# A nanobody against a Halopseudomonas DUF6482 family protein

The starting design was a nanobody (VHH) seated across the strands and adjoining loops of its target, a DUF6482 family protein from Halopseudomonas.

Target: MTLDELHKMASEGQIIELNVLSHEGSIYLVEAVLESRQEILKKEPGDKRPWTFRSFEEARRTLVEIPLETIDLIHHNVYDEIGPAGQSNAPKAPPMRLTYPLHT

Starting design: QVKLQQSGGGLVQPGGSLRLSCAASESISPLSRMGWYRQAPGNQRELVATIASDGSTRYADSVKGRFTISRDNAKNTVYLQMNNLEPGDTAVYYCNLNIVTSDLEEEDYWGQGTQVTVSS

Backbone model:
Amino acid sequence: MTLDELHKMASEGQIIELNVLSHEGSIYLVEAVLESRQEILKKEPGDKRPWTFRSFEEARRTLVEIPLETIDLIHHNVYDEIGPAGQSNAPKAPPMRLTYPLHT
Amino acid sequence: QVKLQQSGGGLVQPGGSLRLSCAASESISPLSRMGWYRQAPGNQRELVATIASDGSTRYADSVKGRFTISRDNAKNTVYLQMNNLEPGDTAVYYCNLNIVTSDLEEEDYWGQGTQVTVSS
């Protein structure tokens, strides 16, 4: 899915979720969820390689014209299971999902 | 390459239950989405349920309240619990894994398919 396709589909009400996926804390990808599938944002039609971003804010800025109210950050952080204070193991928690406005 | 091995399925009476399993041959990246699709003869493959790496789930309207998707990340396995089965649930069920590889390429993997038949 390209940015132009994402814009069109969002304008048509076909986008259920818009997600930023954190890979190893340094690479960010964009996932669009439709009723019947999900697609990764790409620069060009037919690319196998995702459009990669260096931060959540870079991804959000690129998406600023997409007509959706929110965007979610899905953050996988295995080291946060230990906690900043070195706490004992809690029950294994799922990855963190945070909801942000897409437009400032 | 990742291989998906499906198990479960079979013949069941209306109102019955089945549990499908799908095991991935190697560890799944945190950018993965796993799910179940189904295809009846002459139809397109349709979404049944998906589960994201954060545990969030989505279901087709036709299965909401009857089917439950779950995953066991330690076993790289996804499950579909199917309750109160109806003849319209008769299809071949496919496990799907959509990942971004370590080479940062999107790849889509499918299981071999498992027949589910809800007989009259």

The binder's CDR1 lay against target Leu21, His23 and His76, its CDR2 reached target Arg97 and Glu35, and its CDR3 ran along target Ile40 and the basic loop holding Lys42, Lys48 and Arg49. Numbering is sequential along each chain and follows no antibody scheme. Every structure and outcome here reflects a computational prediction, not an experiment.

## CDR1 and CDR2 over the strands

The first design, S56T, was predicted to leave binding about the same. Threonine kept serine's hydrogen bond to target Arg97 and also rested against that residue, to no evident benefit. Ser56 stayed.

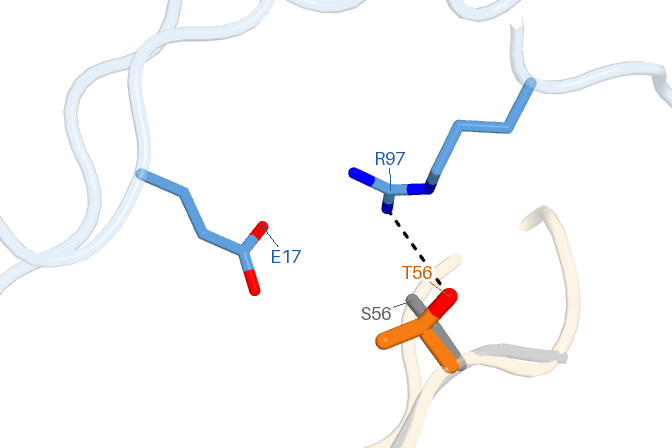
S56T near target Glu17 and Arg97, with the old side chain gray, the new one orange and target residues blue. Dashes in these pictures mark polar contacts in a single prediction; the text follows the consensus of the predictions, so the two can differ.

L31F was predicted to strengthen binding and became the working design. Leucine had touched target Leu21 and His23; phenylalanine kept both and reached Ser22 and Leu29. Its broad ring probably covered this partly hydrophobic strand surface more fully.

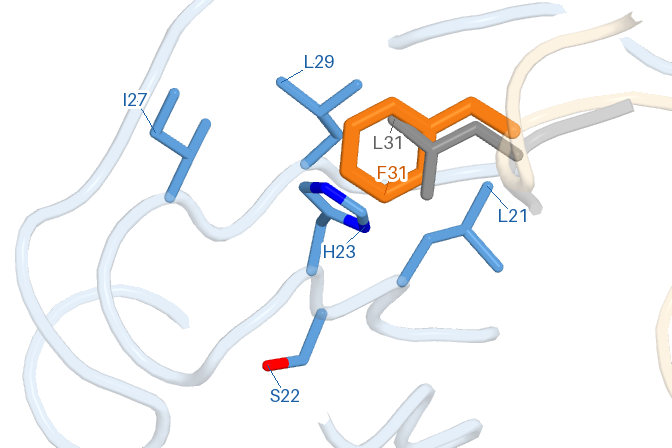
L31F with target Leu21, Ser22, His23 and Leu29.

D54F was predicted to weaken binding greatly and was dropped. Aspartate had lain against target Ile74 and formed a salt bridge with Arg97. Trading that charge pair for a bulky ring may have been costly, but the variant could not be placed reliably.

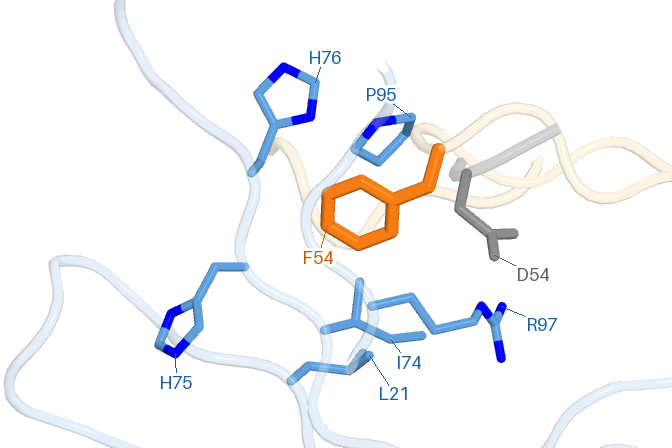
D54F with target Ile74, His76, Pro95 and Arg97.

With R58A, predicted binding also weakened sharply, so Arg58 stayed. In the working design it had leaned on target Ile16, a reach alanine lacks. The variant's placement was uncertain, and that contact alone hardly explained so large a loss.

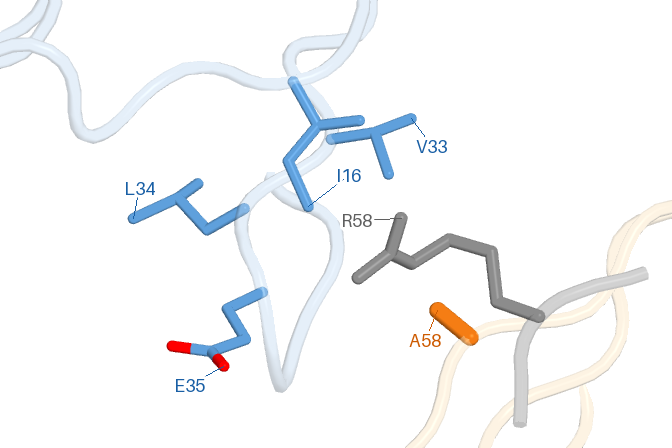
R58A with target Ile16, Val33, Leu34 and Glu35.

S53I made little difference to predicted binding and was not kept. A hydrogen bond to target His76 gave way to nonpolar contact with Pro95. Elsewhere, binder Arg58 bonded to the target's Glu35 backbone and binder Glu105 met target Arg49, so gains and losses may have balanced.

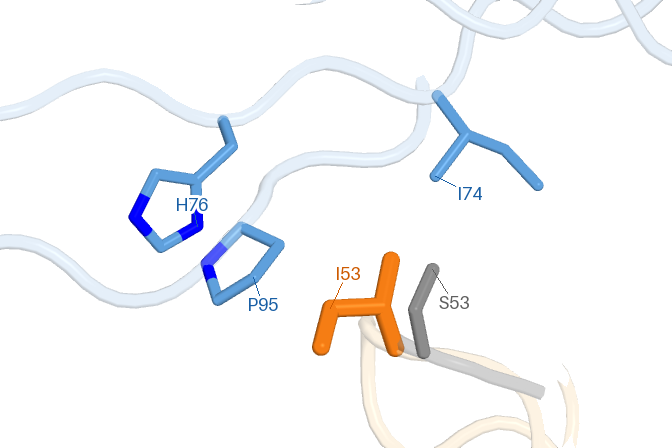
S53I with target Ile74, His76 and Pro95.

## CDR3 and the CDR1 patch

L104D was predicted to weaken binding severely and was discarded. Leucine had only grazed target Ile27, Lys48, Arg49, Pro50 and Thr52, and the variant had no dependable placement. Despite the basic residues nearby, this position may have needed leucine's nonpolar shape more than a complementary charge.

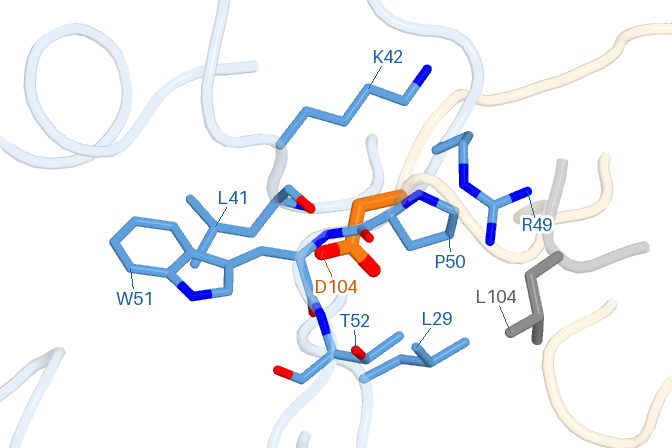
L104D overlaid on the earlier design's pose, with target Lys42, Arg49, Pro50 and Thr52.

F31H weakened predicted binding, and Phe31 remained. Histidine still touched target Leu21, Ser22 and His23, and added hydrogen bonds to His23 and the Ser22 backbone, but it lost Leu29. Hydrophobic coverage apparently mattered more here, perhaps because a polar ring must shed water to make such bonds.

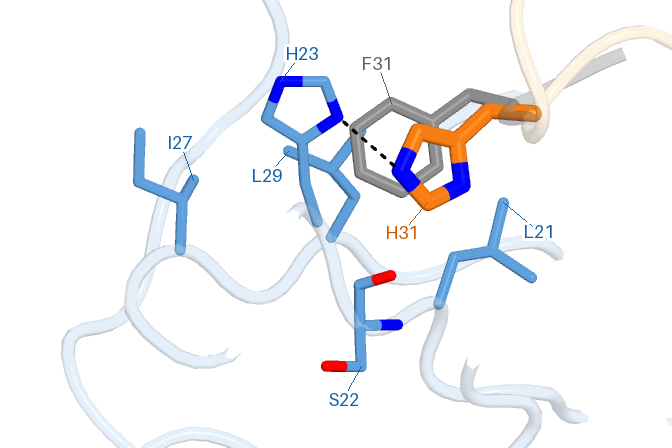
F31H with target Leu21, Ser22, His23 and Leu29.

N98H was predicted to strengthen binding and joined L31F in the working design. Asparagine had scarcely reached target Gln38, whereas histidine lay against it and formed a hydrogen bond. Binder Arg58 also moved from target Ile16 to Val33 and bonded to the Leu34 and Glu35 backbone. Either change could have contributed.

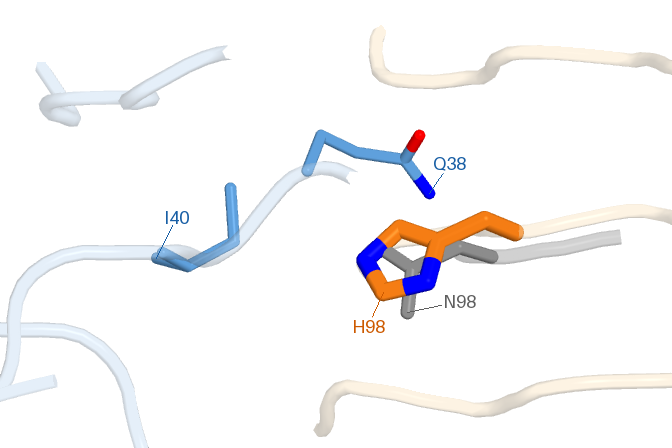
N98H with target Gln38 and Ile40.

## The target's loops at Glu35 and Lys42

R58Y was predicted to weaken binding greatly and was rejected. Tyrosine rested on target Ile16, giving up arginine's contacts with Val33 and Glu35 and its backbone hydrogen bonds. Binder Tyr37 and Leu47 lost target Ser36, although binder Arg33 gained a salt bridge to target Glu17. Together with R58A, this suggested that arginine's long, flexible reach and hydrogen-bonding tip suited the site.

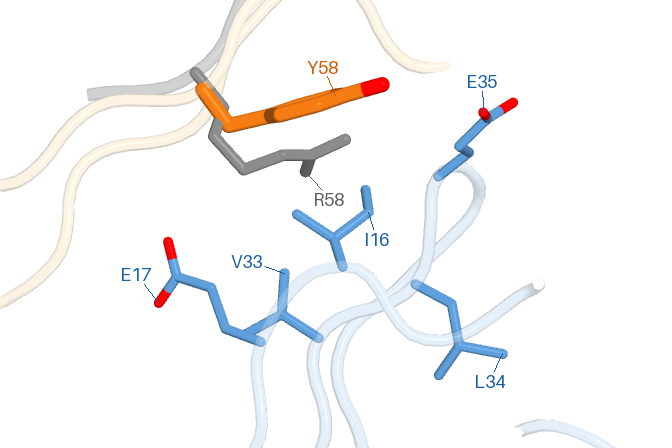
R58Y with target Ile16, Val33, Leu34 and Glu35.

For E106Q, the prediction was again much weaker binding, and the swap was dropped. Glutamine stayed against target Ile40 but lost the salt bridge to Lys42, while binder Tyr37 and Arg58 lost backbone bonds to target Ser36 and Leu34, respectively. The likely problem was surrendering an interaction while gaining nothing at that position.

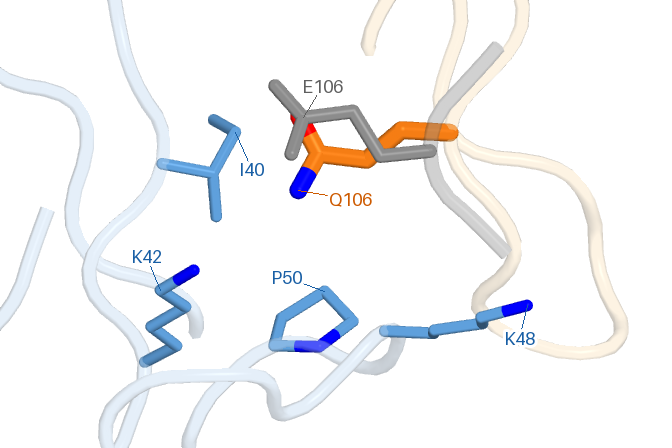
E106Q with target Ile40, Lys42, Lys48 and Pro50.

## Around the target's His23 and His76

F31P+D54Y was predicted to weaken binding, and neither swap was kept. Proline held target Leu21 and His23 but lost Ser22 and Leu29. Tyrosine gave up the salt bridge to target Arg97, hydrogen-bonded to Asn19 and Glu31, and touched Leu21, Ile74 and His76. Contacts shifted in CDR3 too, and the loss could not be assigned to either swap alone.

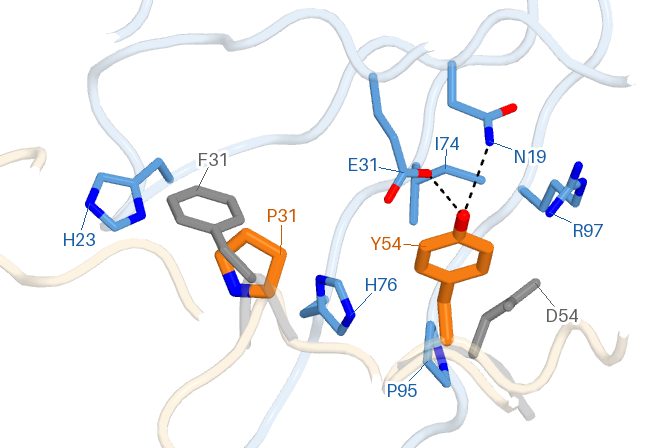
F31P+D54Y with target Asn19, His23, Glu31, Ile74, His76 and Arg97.

S27A left predicted binding essentially unchanged and was not adopted. Neither serine nor alanine made lasting contact with the target, which probably explained the tolerance. Binder Asp54 gained some contact with target Arg97, without apparent effect.

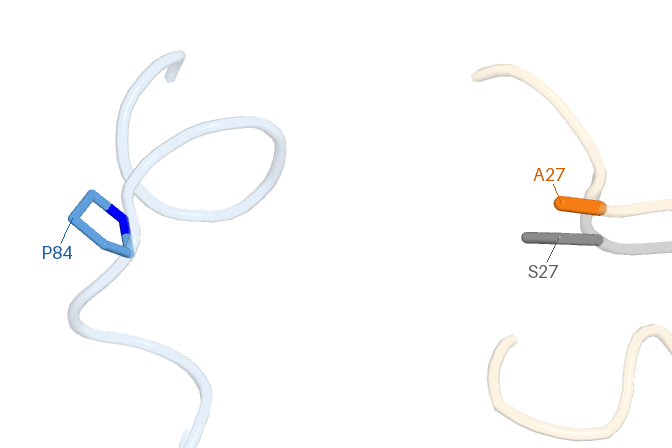
S27A with target Pro84.

Weaker binding was predicted for P30K, so Pro30 stayed. Proline had rested against target His23 and His76. Lysine kept His76 and gained a backbone hydrogen bond to it, but lost His23 and came near target Lys92. Repulsion between the lysines, or the loss of proline's rigidity, may have outweighed the new bond.

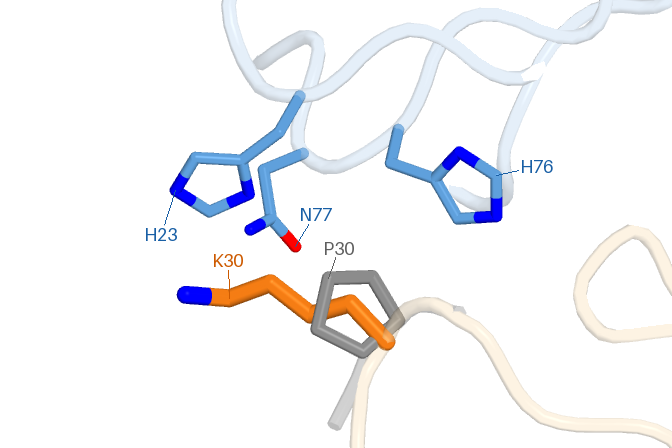
P30K with target His23, His76 and Asn77.

## CDR3 along the basic loop

E106I was predicted to strengthen binding and entered the working design. Isoleucine lost the salt bridge to target Lys42 but nestled among Ile40, Lys42, Lys48, Arg49 and Pro50, with a backbone-to-backbone hydrogen bond to Lys48. Binder Tyr37 and His98 lost hydrogen bonds to target Ser36 and Gln38. Lysine and arginine have long hydrocarbon stems, so a basic loop can welcome a nonpolar partner. Isoleucine plausibly repaid the lost charge in this way, as glutamine had not.

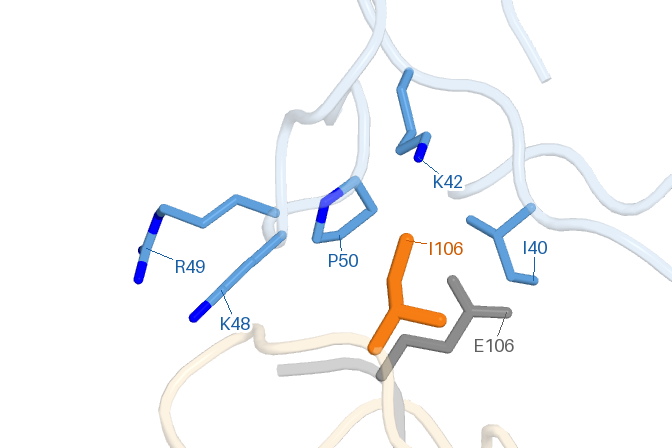
E106I with target Ile40, Lys42, Lys48, Arg49 and Pro50.

S56T+E105Y strengthened predicted binding further, and both swaps were carried forward. Glutamate had only skimmed target Lys48 and Arg49; tyrosine lay against both and hydrogen-bonded to Arg49. Threonine again kept the bond to target Arg97 and added contact with it. Since S56T alone had been neutral, tyrosine was the likelier source of the gain, though it was never tried separately.

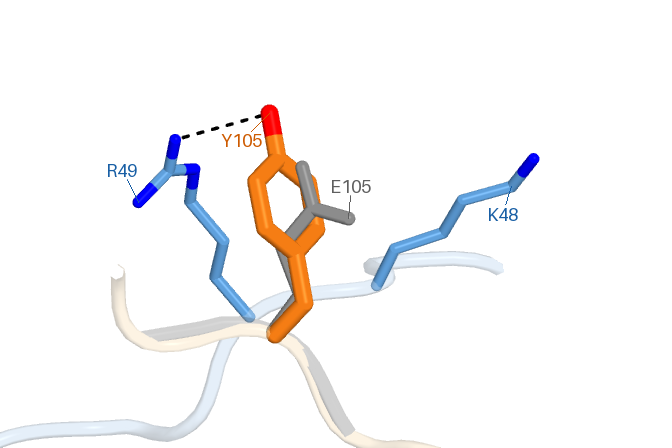
E105Y with target Lys48 and Arg49.

S102R was predicted to bind about as well as the working design and was set aside. Neither serine nor the much longer arginine engaged the target consistently. A new contact between binder Leu104 and target Ile27 brought no clear advantage.

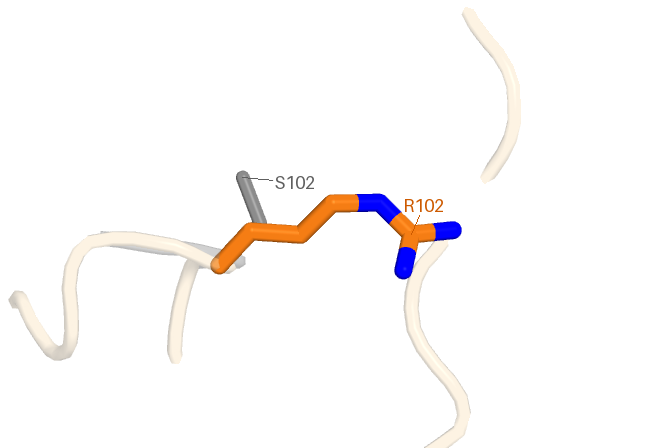
S102R, with no target residue close enough to be drawn.

L104I was predicted to weaken binding, so Leu104 stayed. Both isomers touched target Pro50, and the variant even added a backbone hydrogen bond to Arg49, so the contacts did not explain the result. Isoleucine's branching next to the backbone may have suited CDR3 less well.

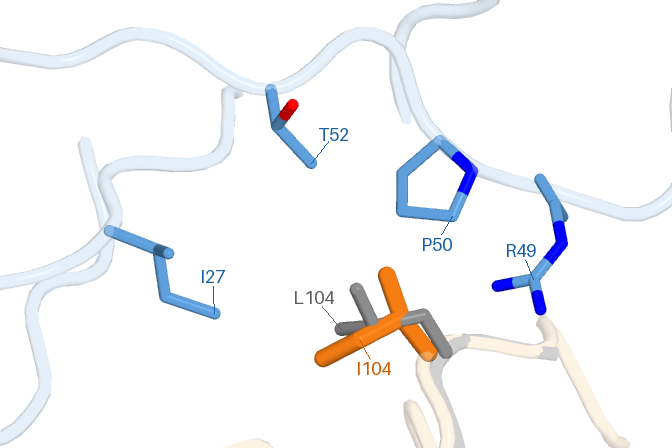
L104I with target Ile27, Arg49, Pro50 and Thr52.

## The whole interface

The best design overall carried L31F+S56T+N98H+E105Y+E106I. It was predicted to bind far more strongly than the starting design, and its interface was modelled with confidence.

Final design: QVKLQQSGGGLVQPGGSLRLSCAASESISPFSRMGWYRQAPGNQRELVATIASDGTTRYADSVKGRFTISRDNAKNTVYLQMNNLEPGDTAVYYCNLHIVTSDLYIEDYWGQGTQVTVSS

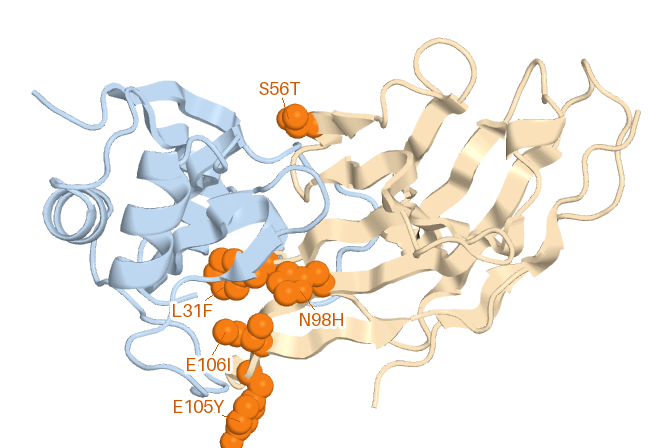
The final complex, with the target pale blue, the binder pale orange and side chains that differ from the start as orange spheres.

On the target's strands, the predictions favored a nonpolar aromatic ring at binder position 31, covering target Leu21, His23 and Leu29, and histidine at binder position 98 against target Gln38. Along the basic loop they favored close fit over charge matching, with binder Leu104, Tyr105 and Ile106 together covering target Lys48 through Pro50. In CDR2 they favored keeping charged side chains: binder Asp54 paired with target Arg97, and binder Arg58 reaching the target backbone at Glu35.

Binder positions 27, 53, 56 and 102 tolerated the swaps tried. The predictions argued against a polar ring at 31, lysine at 30, replacing Asp54, Arg58 or Leu104, and removing the charge at 106 without supplying nonpolar contact in its place.